Minibinder against a DUF4262 domain: which mutations help on a greasy groove with a charged rim?

The problem at this site is that one small protein has to satisfy two kinds of chemistry at once. The target is a DUF4262 domain-containing protein from Micrococcales. Its site combines an oily patch on helices (W9, L10, L13, M16, M104) with an exposed strand running from A23 to V27, whose backbone can pair with a strand from a partner. Beside these lie acidic residues: D31, E33 and E100. A binder needs greasy side chains for the patch, a strand that pairs cleanly, and charges that fit the acids. The structures and outcomes below are all computed, not measured, so experiments could well rank these designs differently.

Target sequence: MDEVEAVGWLSHLLGMADEHGWALQWVGPGDGELQFCYTAGLYRYDLPELIVFGPCQADAARLLNTLGARMRAGNRYVDGDSIDDVWRHARVMEVLDSREHLVMAHPLARATRPLPALQVIYPDRDGRWPWQPGSRIANVPILGIVPDVG

The starting design was a 70-residue minibinder. Its first strand (residues 2 to 8) paired with the target's L24, W26 and G28, while its first helix laid arginines near the acids and leucines near W9 and L10.

Starting binder: MTLRVRIKIRRIRGEGPISLRRRRELRRLAMERLLTQRPRSEEERYRVKVYIEVDGDEYEVELEIPLVDN

The first design carried four mutations on the binder's helix 1: R23Y, L34V, L35I and T36I. In the start, R23 made a salt bridge with the target's D31, L34 touched W9, L35 sat against L10, M104 and P107, and T36 touched V7. Together the mutations are predicted to impair binding severely, so the starting design remained the running best. The model found no trustworthy placement for this variant, so its new contacts can't be read. One plausible factor is that tyrosine gave up the positive charge facing D31, but the four changes were never separated.

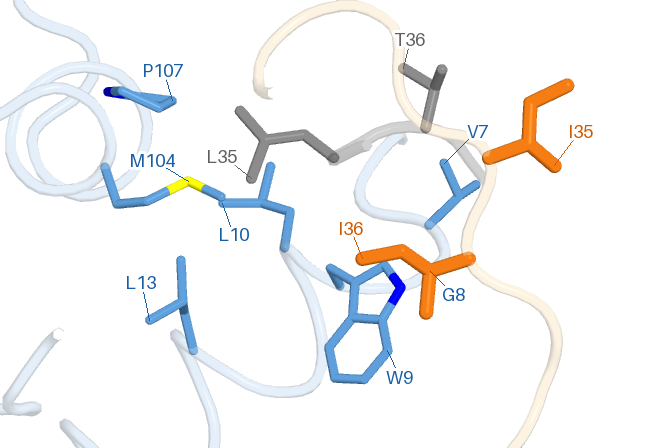
Close-up of L35I and T36I, with the variant laid onto the earlier design's pose: old side chains gray, new ones orange, and target residues including V7, W9, L10 and M104 blue. Each close-up shows one of several predicted models, with close polar atoms joined by dashes; only those that persist from model to model count as bonds in the text.

The next design changed three residues of strand 1 and one of helix 1: R4L, R6K, I7M and L20P. R4 had lain against the target's W26 and Q57, R6 against W26, and L20 against E33, while I7 had only a marginal contact with V27. This set is predicted to improve binding, and it became the running best. The binder shifted in its pose. L4 now touched L24, W26 and Q57, K6 touched Q57, and M7 reached Q25 and V27 while its backbone paired with W26 and G28; P20 had no lasting contact. A likely reason is that uncharged L4 and M7 suit the greasy parts of the target's strand better, though the credit belongs to the set as a whole.

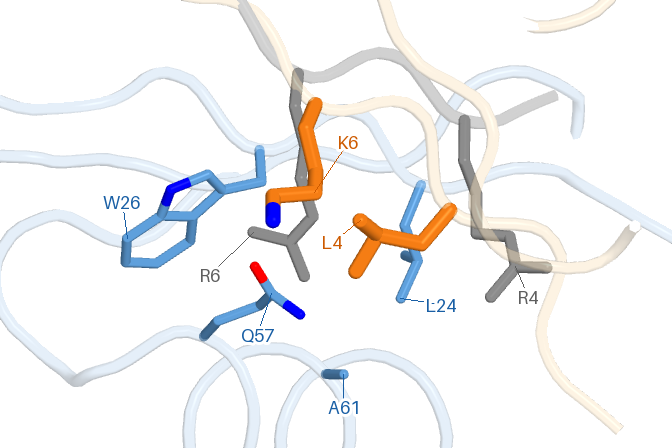
Close-up of R4L and R6K, with the old binder laid onto the new pose, near the target's L24, W26, Q57 and A61.

Helix 1 was changed again with L34P and L35V. In the running best, L34 touched the target's W9 and L10 and its backbone paired with both. L35 touched L10, and its backbone paired with V7 and G8. The double mutant is predicted to impair binding severely and was not kept. No reliable pose came back, so there are no new contacts to compare. Proline lacks the backbone N-H that other residues have, which may have upset both the helix and the pairing here, but L35V was changed at the same time.

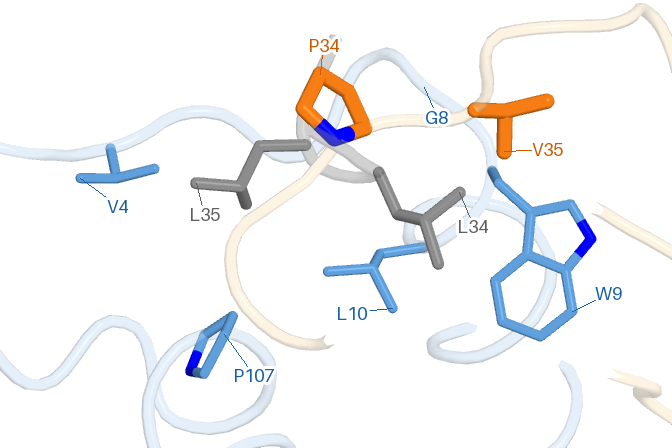
Close-up of L35V and L34P, with the variant laid onto the earlier design's pose, near the target's G8, W9, L10 and P107.

A single mutation followed on the same helix: R24K. R24 had formed a salt bridge with the target's E100. Predicted binding was about unchanged, and the running best stayed in place. K24 kept the salt bridge with E100, although I18's backbone hydrogen bond to D31 and R23's salt bridge with D31 were no longer seen. The simplest inference is that E100 needs a positive charge opposite it and either residue supplies one.

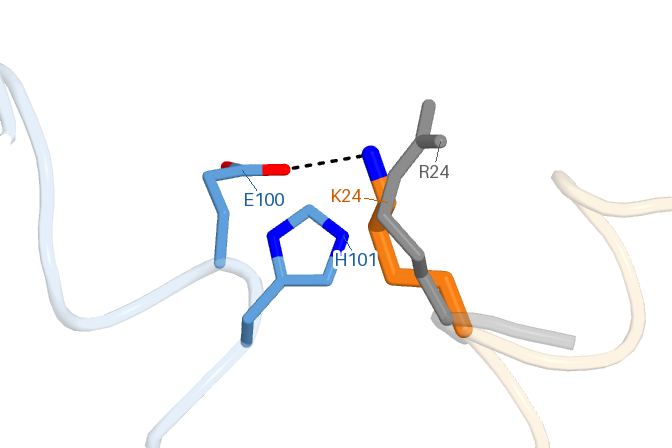
Close-up of R24K beside the target's E100 and H101.

Next came E25L on helix 1 with L63F on strand 3. E25 had no steady contact with the target, and L63 had rested on W9. The pair is predicted to improve binding, and both mutations were carried forward. L25 still made no steady contact, and F63 left W9 for a slight contact with Q25. Elsewhere, the binder's L35 gained W9, K8 gained W26 and I18 gained D31, while L3 lost A17, V5 lost L13 and L34 lost its backbone pairing with W9. These contacts don't explain the gain, and nothing shows which of the two mutations mattered.

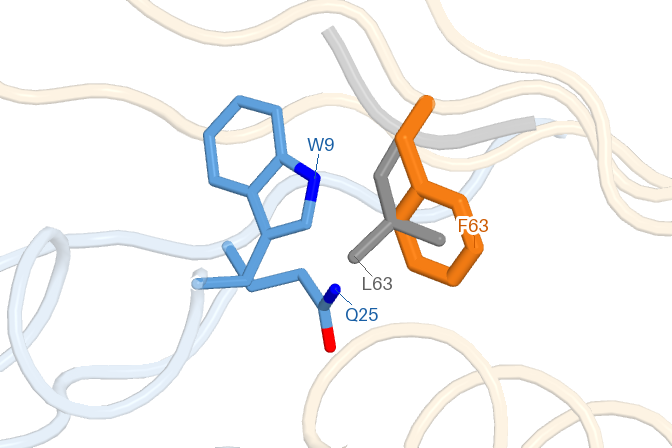
Close-up of L63F near the target's W9 and Q25.

Two greasy positions were then changed to other greasy residues, L3V on strand 1 and L35F on helix 1. L3 had touched the target's M16, H20 and A23 while its backbone paired with L24; L35 had touched W9, L10 and P107. This design is predicted to bind about as well as the running best, which was kept. V3 held every one of L3's contacts, and F35 held those of L35 while adding L13 and L108. Both spots probably accept some variation in shape as long as the side chain stays nonpolar, at least when these two changes are made together.

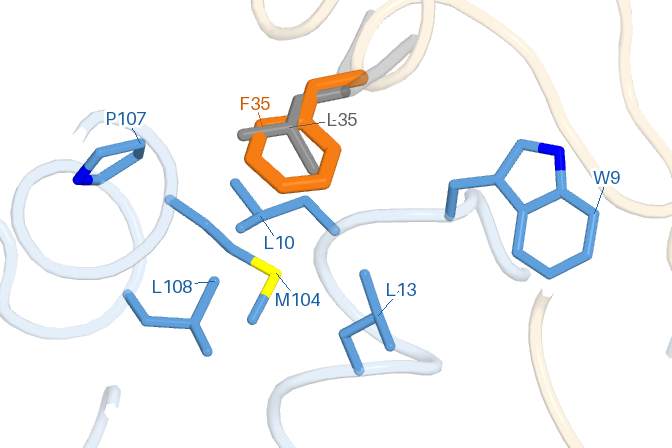
Close-up of L35F among the target's W9, L10, L13, M104, P107 and L108.

The next design spread four mutations over the binder: K6E on strand 1, R38Y in a loop, R45L on helix 2 and I65V on strand 3. K6 had touched the target's W26 and Q57, R38 had touched G8, R45 had brushed W9, and I65 had rested on W9. The combination is predicted to impair binding, and the running best stood. E6 kept W26 but lost Q57, Y38 reached A6, V7 and G8, L45 found H12, and V65 moved from W9 to M16. The backbone pairing of M7 with G28 also disappeared. That loss may have outweighed the new contacts, but four simultaneous changes leave the cause open.

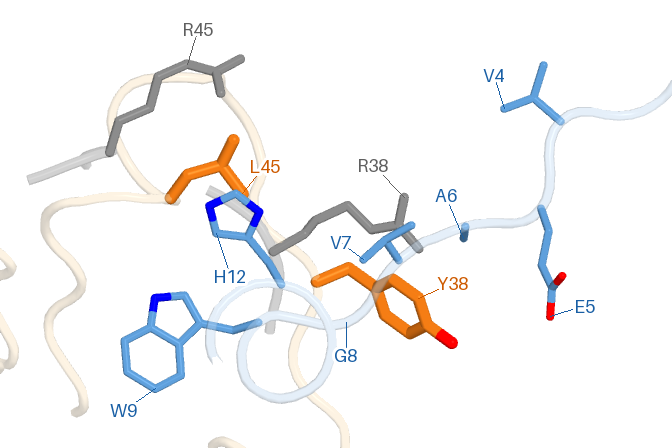
Close-up of R38Y and R45L near the target's A6, V7, G8, W9 and H12.

Two small edits near the ends of the chain came next: T2S at the start of strand 1 and N70L at the last residue. T2 had grazed the target's N65, and N70 had no steady contact. Predicted binding was about unchanged, so neither mutation was carried forward. S2 formed a hydrogen bond to N65, while L70 still had no steady contact. Serine keeps threonine's hydroxyl, which probably explains why the swap was tolerated.

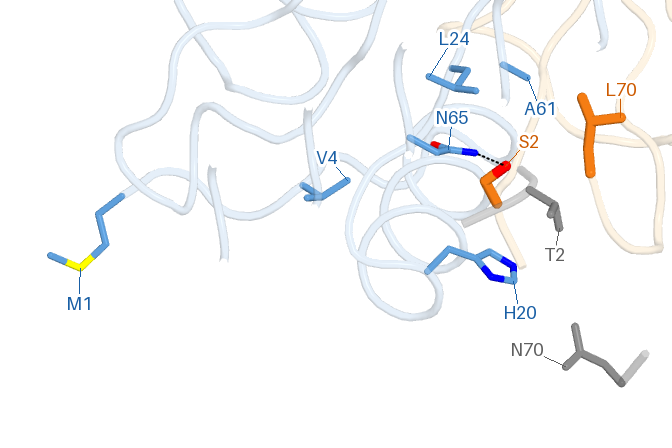
Close-up of T2S and N70L near the target's H20, L24, A61 and N65.

Strand 1 then took L3R, L4Y and M7Q, along with L34F on helix 1. In the running best, L3 touched the target's M16, H20 and A23, L4 touched L24 and W26, M7 touched Q25 and V27, and L34 touched W9. Together these are predicted to impair binding severely, and the running best was unchanged. R3 stayed near M16 and H20 but lost A23. Y4 moved to Q57 and A61, with a side-chain hydrogen bond to the backbone of Q57. Q7 hydrogen-bonded Q25, and F34 still met W9. The strand pairing at positions 3 and 7 survived, so the likelier problem is polar or charged groups where the strand had been greasy, though no single mutation can be blamed.

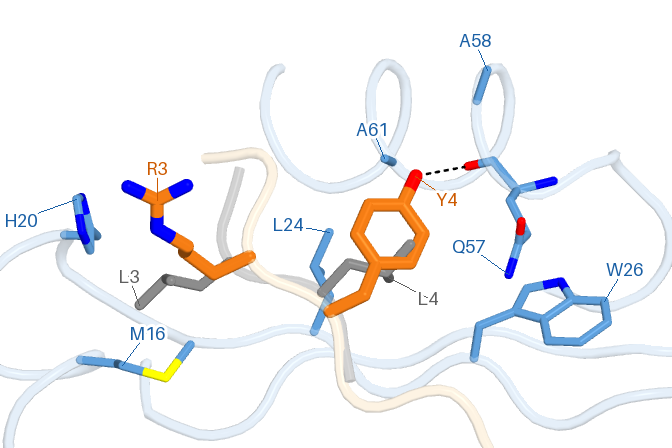
Close-up of L3R and L4Y near the target's M16, H20, L24, W26, Q57 and A61.

Charge was also introduced by V5R on strand 1 and L34D on helix 1. V5 had touched the target's M104 while its backbone paired with L24 and W26, and L34 had touched W9. The pair is predicted to impair binding severely, and it was dropped. The model could not settle on a pose, so nothing can be said about new contacts. A reasonable inference is that charged side chains fit poorly beside M104 and W9, without knowing which did more harm.

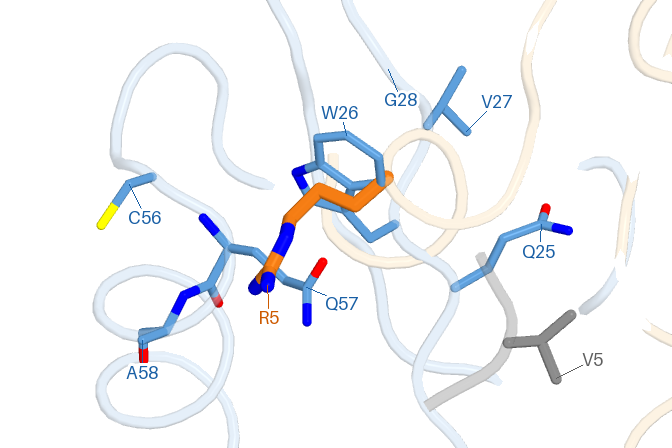
Close-up of V5R, with the variant laid onto the earlier design's pose, near the target's Q25, W26, V27, G28 and Q57.

A loop position was tried alone with S41T. S41 had no steady contact with the target. Predicted binding was about unchanged, and the running best was retained. T41 made no steady contact either, and the two residues are both small and polar, so a neutral result is what one might expect.

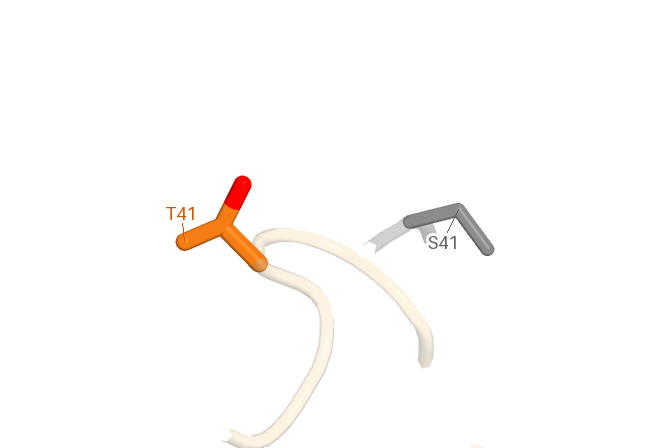
Close-up of S41T, with the old binder laid onto the new pose; no target residue lies close enough to be drawn.

Another single mutation, P66E, fell on strand 3. P66 had rested against the target's M16. The change is predicted to improve binding, and E66 was carried forward. E66 itself had only a faint contact with Q57. Elsewhere T2 gained W22 and A23, and P20 gained E33, while L4 lost W26. The gain can be assigned to P66E because nothing else changed, but the contacts give no clear reason for it.

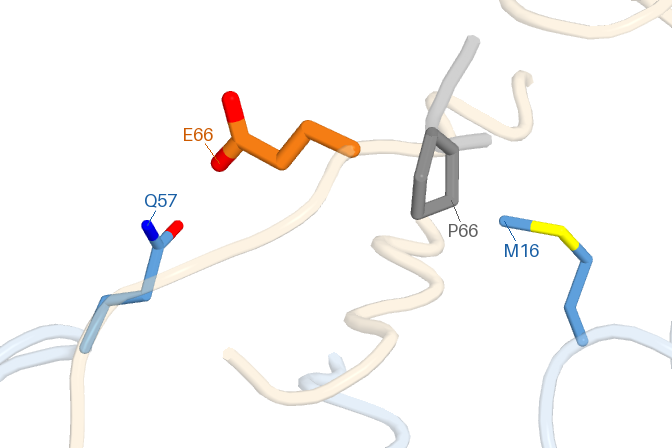
Close-up of P66E near the target's M16 and Q57.

Helix 1 was revisited with R23V and M31F. R23 now made salt bridges with the target's D31 and E33 and touched G30, and M31 lay against V103 and M104. This design is predicted to impair binding severely, leaving the running best as it was. V23 kept only slight contacts with D31 and E33. F31 touched Q25 and V103 but not M104. Valine carries no charge to answer the two acids, which is a likely part of the loss, though M31F may have contributed.

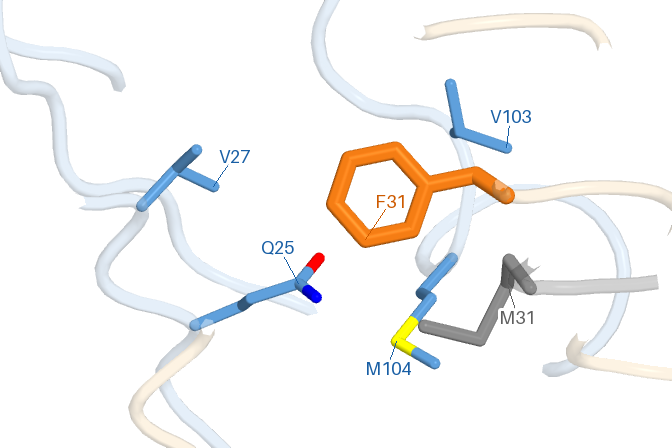
Close-up of M31F near the target's Q25, V27, V103 and M104.

The next design combined T2N on strand 1, P20A and L35Q on helix 1, and E66D on strand 3. T2 had touched the target's W22, A23, L24 and N65, with a hydrogen bond to N65. P20 had touched E33, L35 had touched W9, L10 and P107, and E66 had a faint contact with Q57. The set is predicted to impair binding severely, so none of it was kept. N2 and D66 had no steady contact, A20 only grazed D31, and Q35 kept L10 alone. Polar glutamine is a poor match for the oily patch around W9, which may be part of the reason, but the four effects can't be separated.

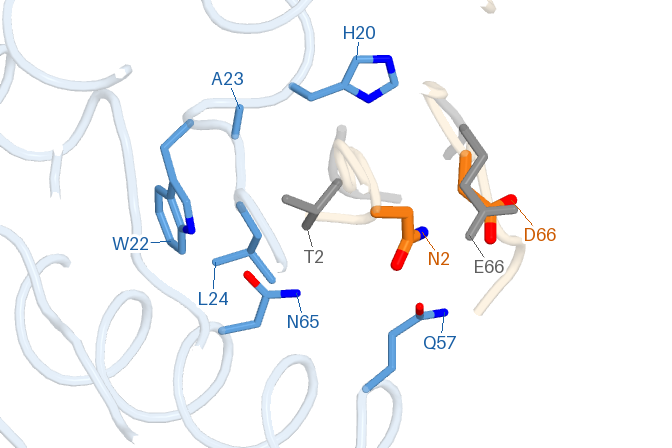
Close-up of T2N and E66D near the target's H20, W22, A23, L24, Q57 and N65.

M31Q on helix 1 was then paired with Q37K in the loop after it. M31 had touched the target's V103 and M104, and Q37 had paired through its backbone with W9. Together they are predicted to impair binding severely, and the running best held. Q31 still met V103 and M104 and added P107, while K37 kept the backbone pairing. T2, however, lost W22 and A23. Since the local contacts were kept, they don't account for the size of the drop; the polarity of Q31 against V103 and M104 is one possible cause.

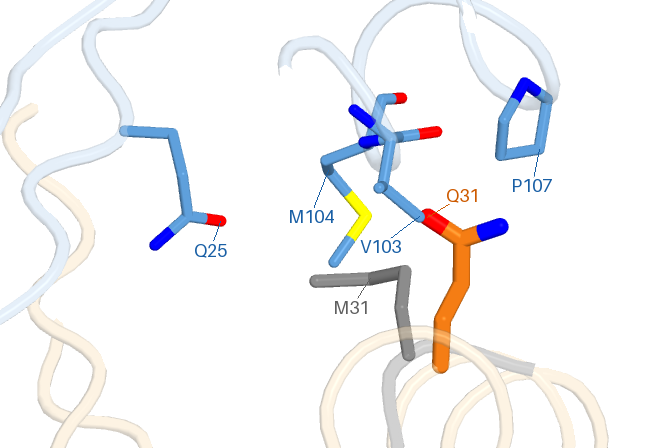
Close-up of M31Q near the target's Q25, V103, M104 and P107.

Strand 1 was tested once more with L3E, together with E44N on helix 2. L3 had touched the target's M16 and A23 while its backbone paired with L24, and E44 had only a slight contact with W9. The pair is predicted to impair binding severely, and it was rejected. The pose shifted. E3 now lay near W9 and hydrogen-bonded Q25, with its backbone paired to L24 and W26, while T2 lost W22, A23 and its bond to N65. N44 had no steady contact. A negative charge probably doesn't suit the greasy spot that L3 had filled, though E44N was not tested apart from it.

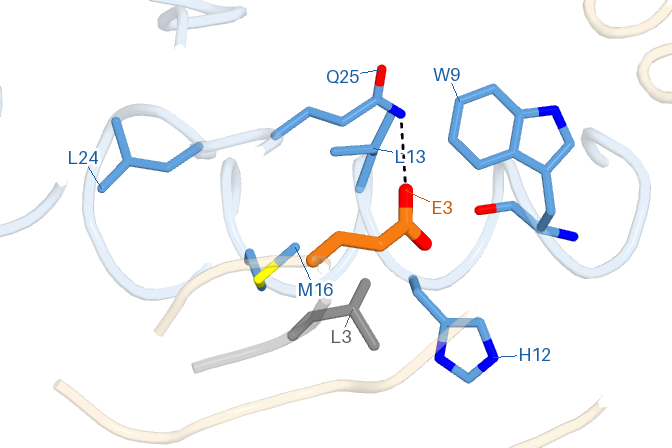
Close-up of L3E, with the old binder laid onto the new pose, near the target's W9, M16, L24 and Q25.

A single mutation at the start of helix 1, P20R, completed the series. P20 had touched the target's E33. Predicted binding was about unchanged, and the running best was not replaced. R20 also touched E33, without a salt bridge being seen, and L67 lost its contact with M16. Arginine's charge suits an acidic neighbor, but here it apparently brought no net advantage.

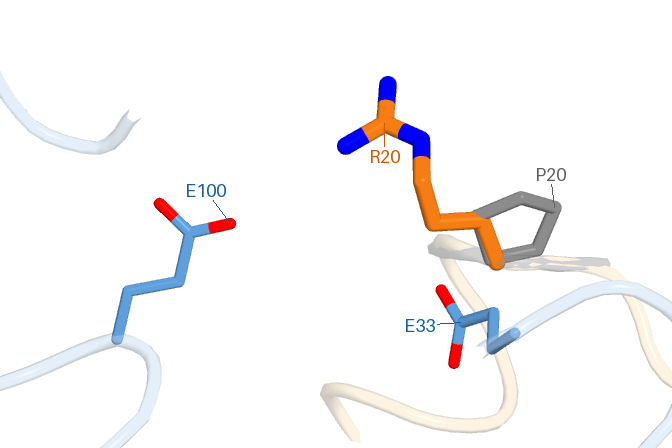
Close-up of P20R near the target's E33 and E100.

The best design overall was therefore the one completed by P66E. It differs from the start by R4L, R6K, I7M, L20P, E25L, L63F and P66E, and is predicted to bind far better than the start.

Final binder: MTLLVKMKIRRIRGEGPISPRRRRLLRRLAMERLLTQRPRSEEERYRVKVYIEVDGDEYEVEFEIELVDN

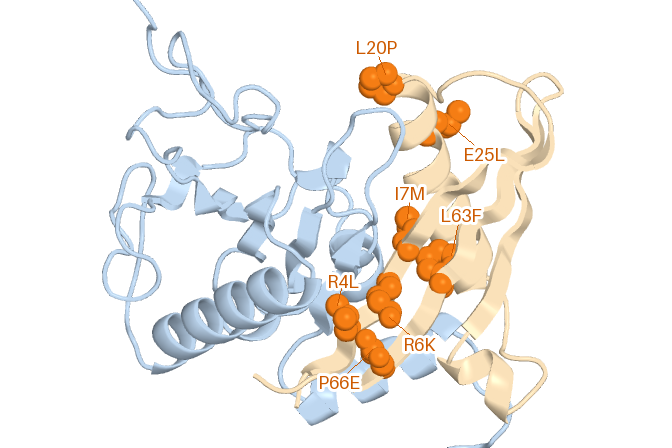
The whole final complex, with the target pale blue, the binder pale orange, and the side chains that differ from the start shown as orange spheres.

What this target wants, as far as the predictions favor anything, is a mostly greasy first strand on the binder. Position 3 should be nonpolar: leucine and valine both served, while designs with arginine or glutamate there fared far worse. L4 and M7 arrived in a set that helped, and V5 belongs to the same paired strand; designs with Y4, Q7 or R5 did badly, always alongside other changes. On helix 1, L34 and L35 cover W9 and L10. Phenylalanine was tolerated at 35, but every design that altered L34 lost heavily, even with other greasy residues, so leucine is the safer choice there. M31 is also best left alone, since both designs that changed it fell far behind.

For the acids, the predictions favor a positive charge at position 23, facing D31 and E33, and at 24, facing E100, where lysine did as well as arginine. Position 20 looks more forgiving, since proline and arginine scored alike. At position 66, glutamate beat proline for reasons the contacts don't reveal. The main things to avoid are charged or polar side chains against W9, M16 and M104, and the loss of positive charge opposite the acids. Many of these lessons come from mutations made together, so they are best treated as leads to test one at a time.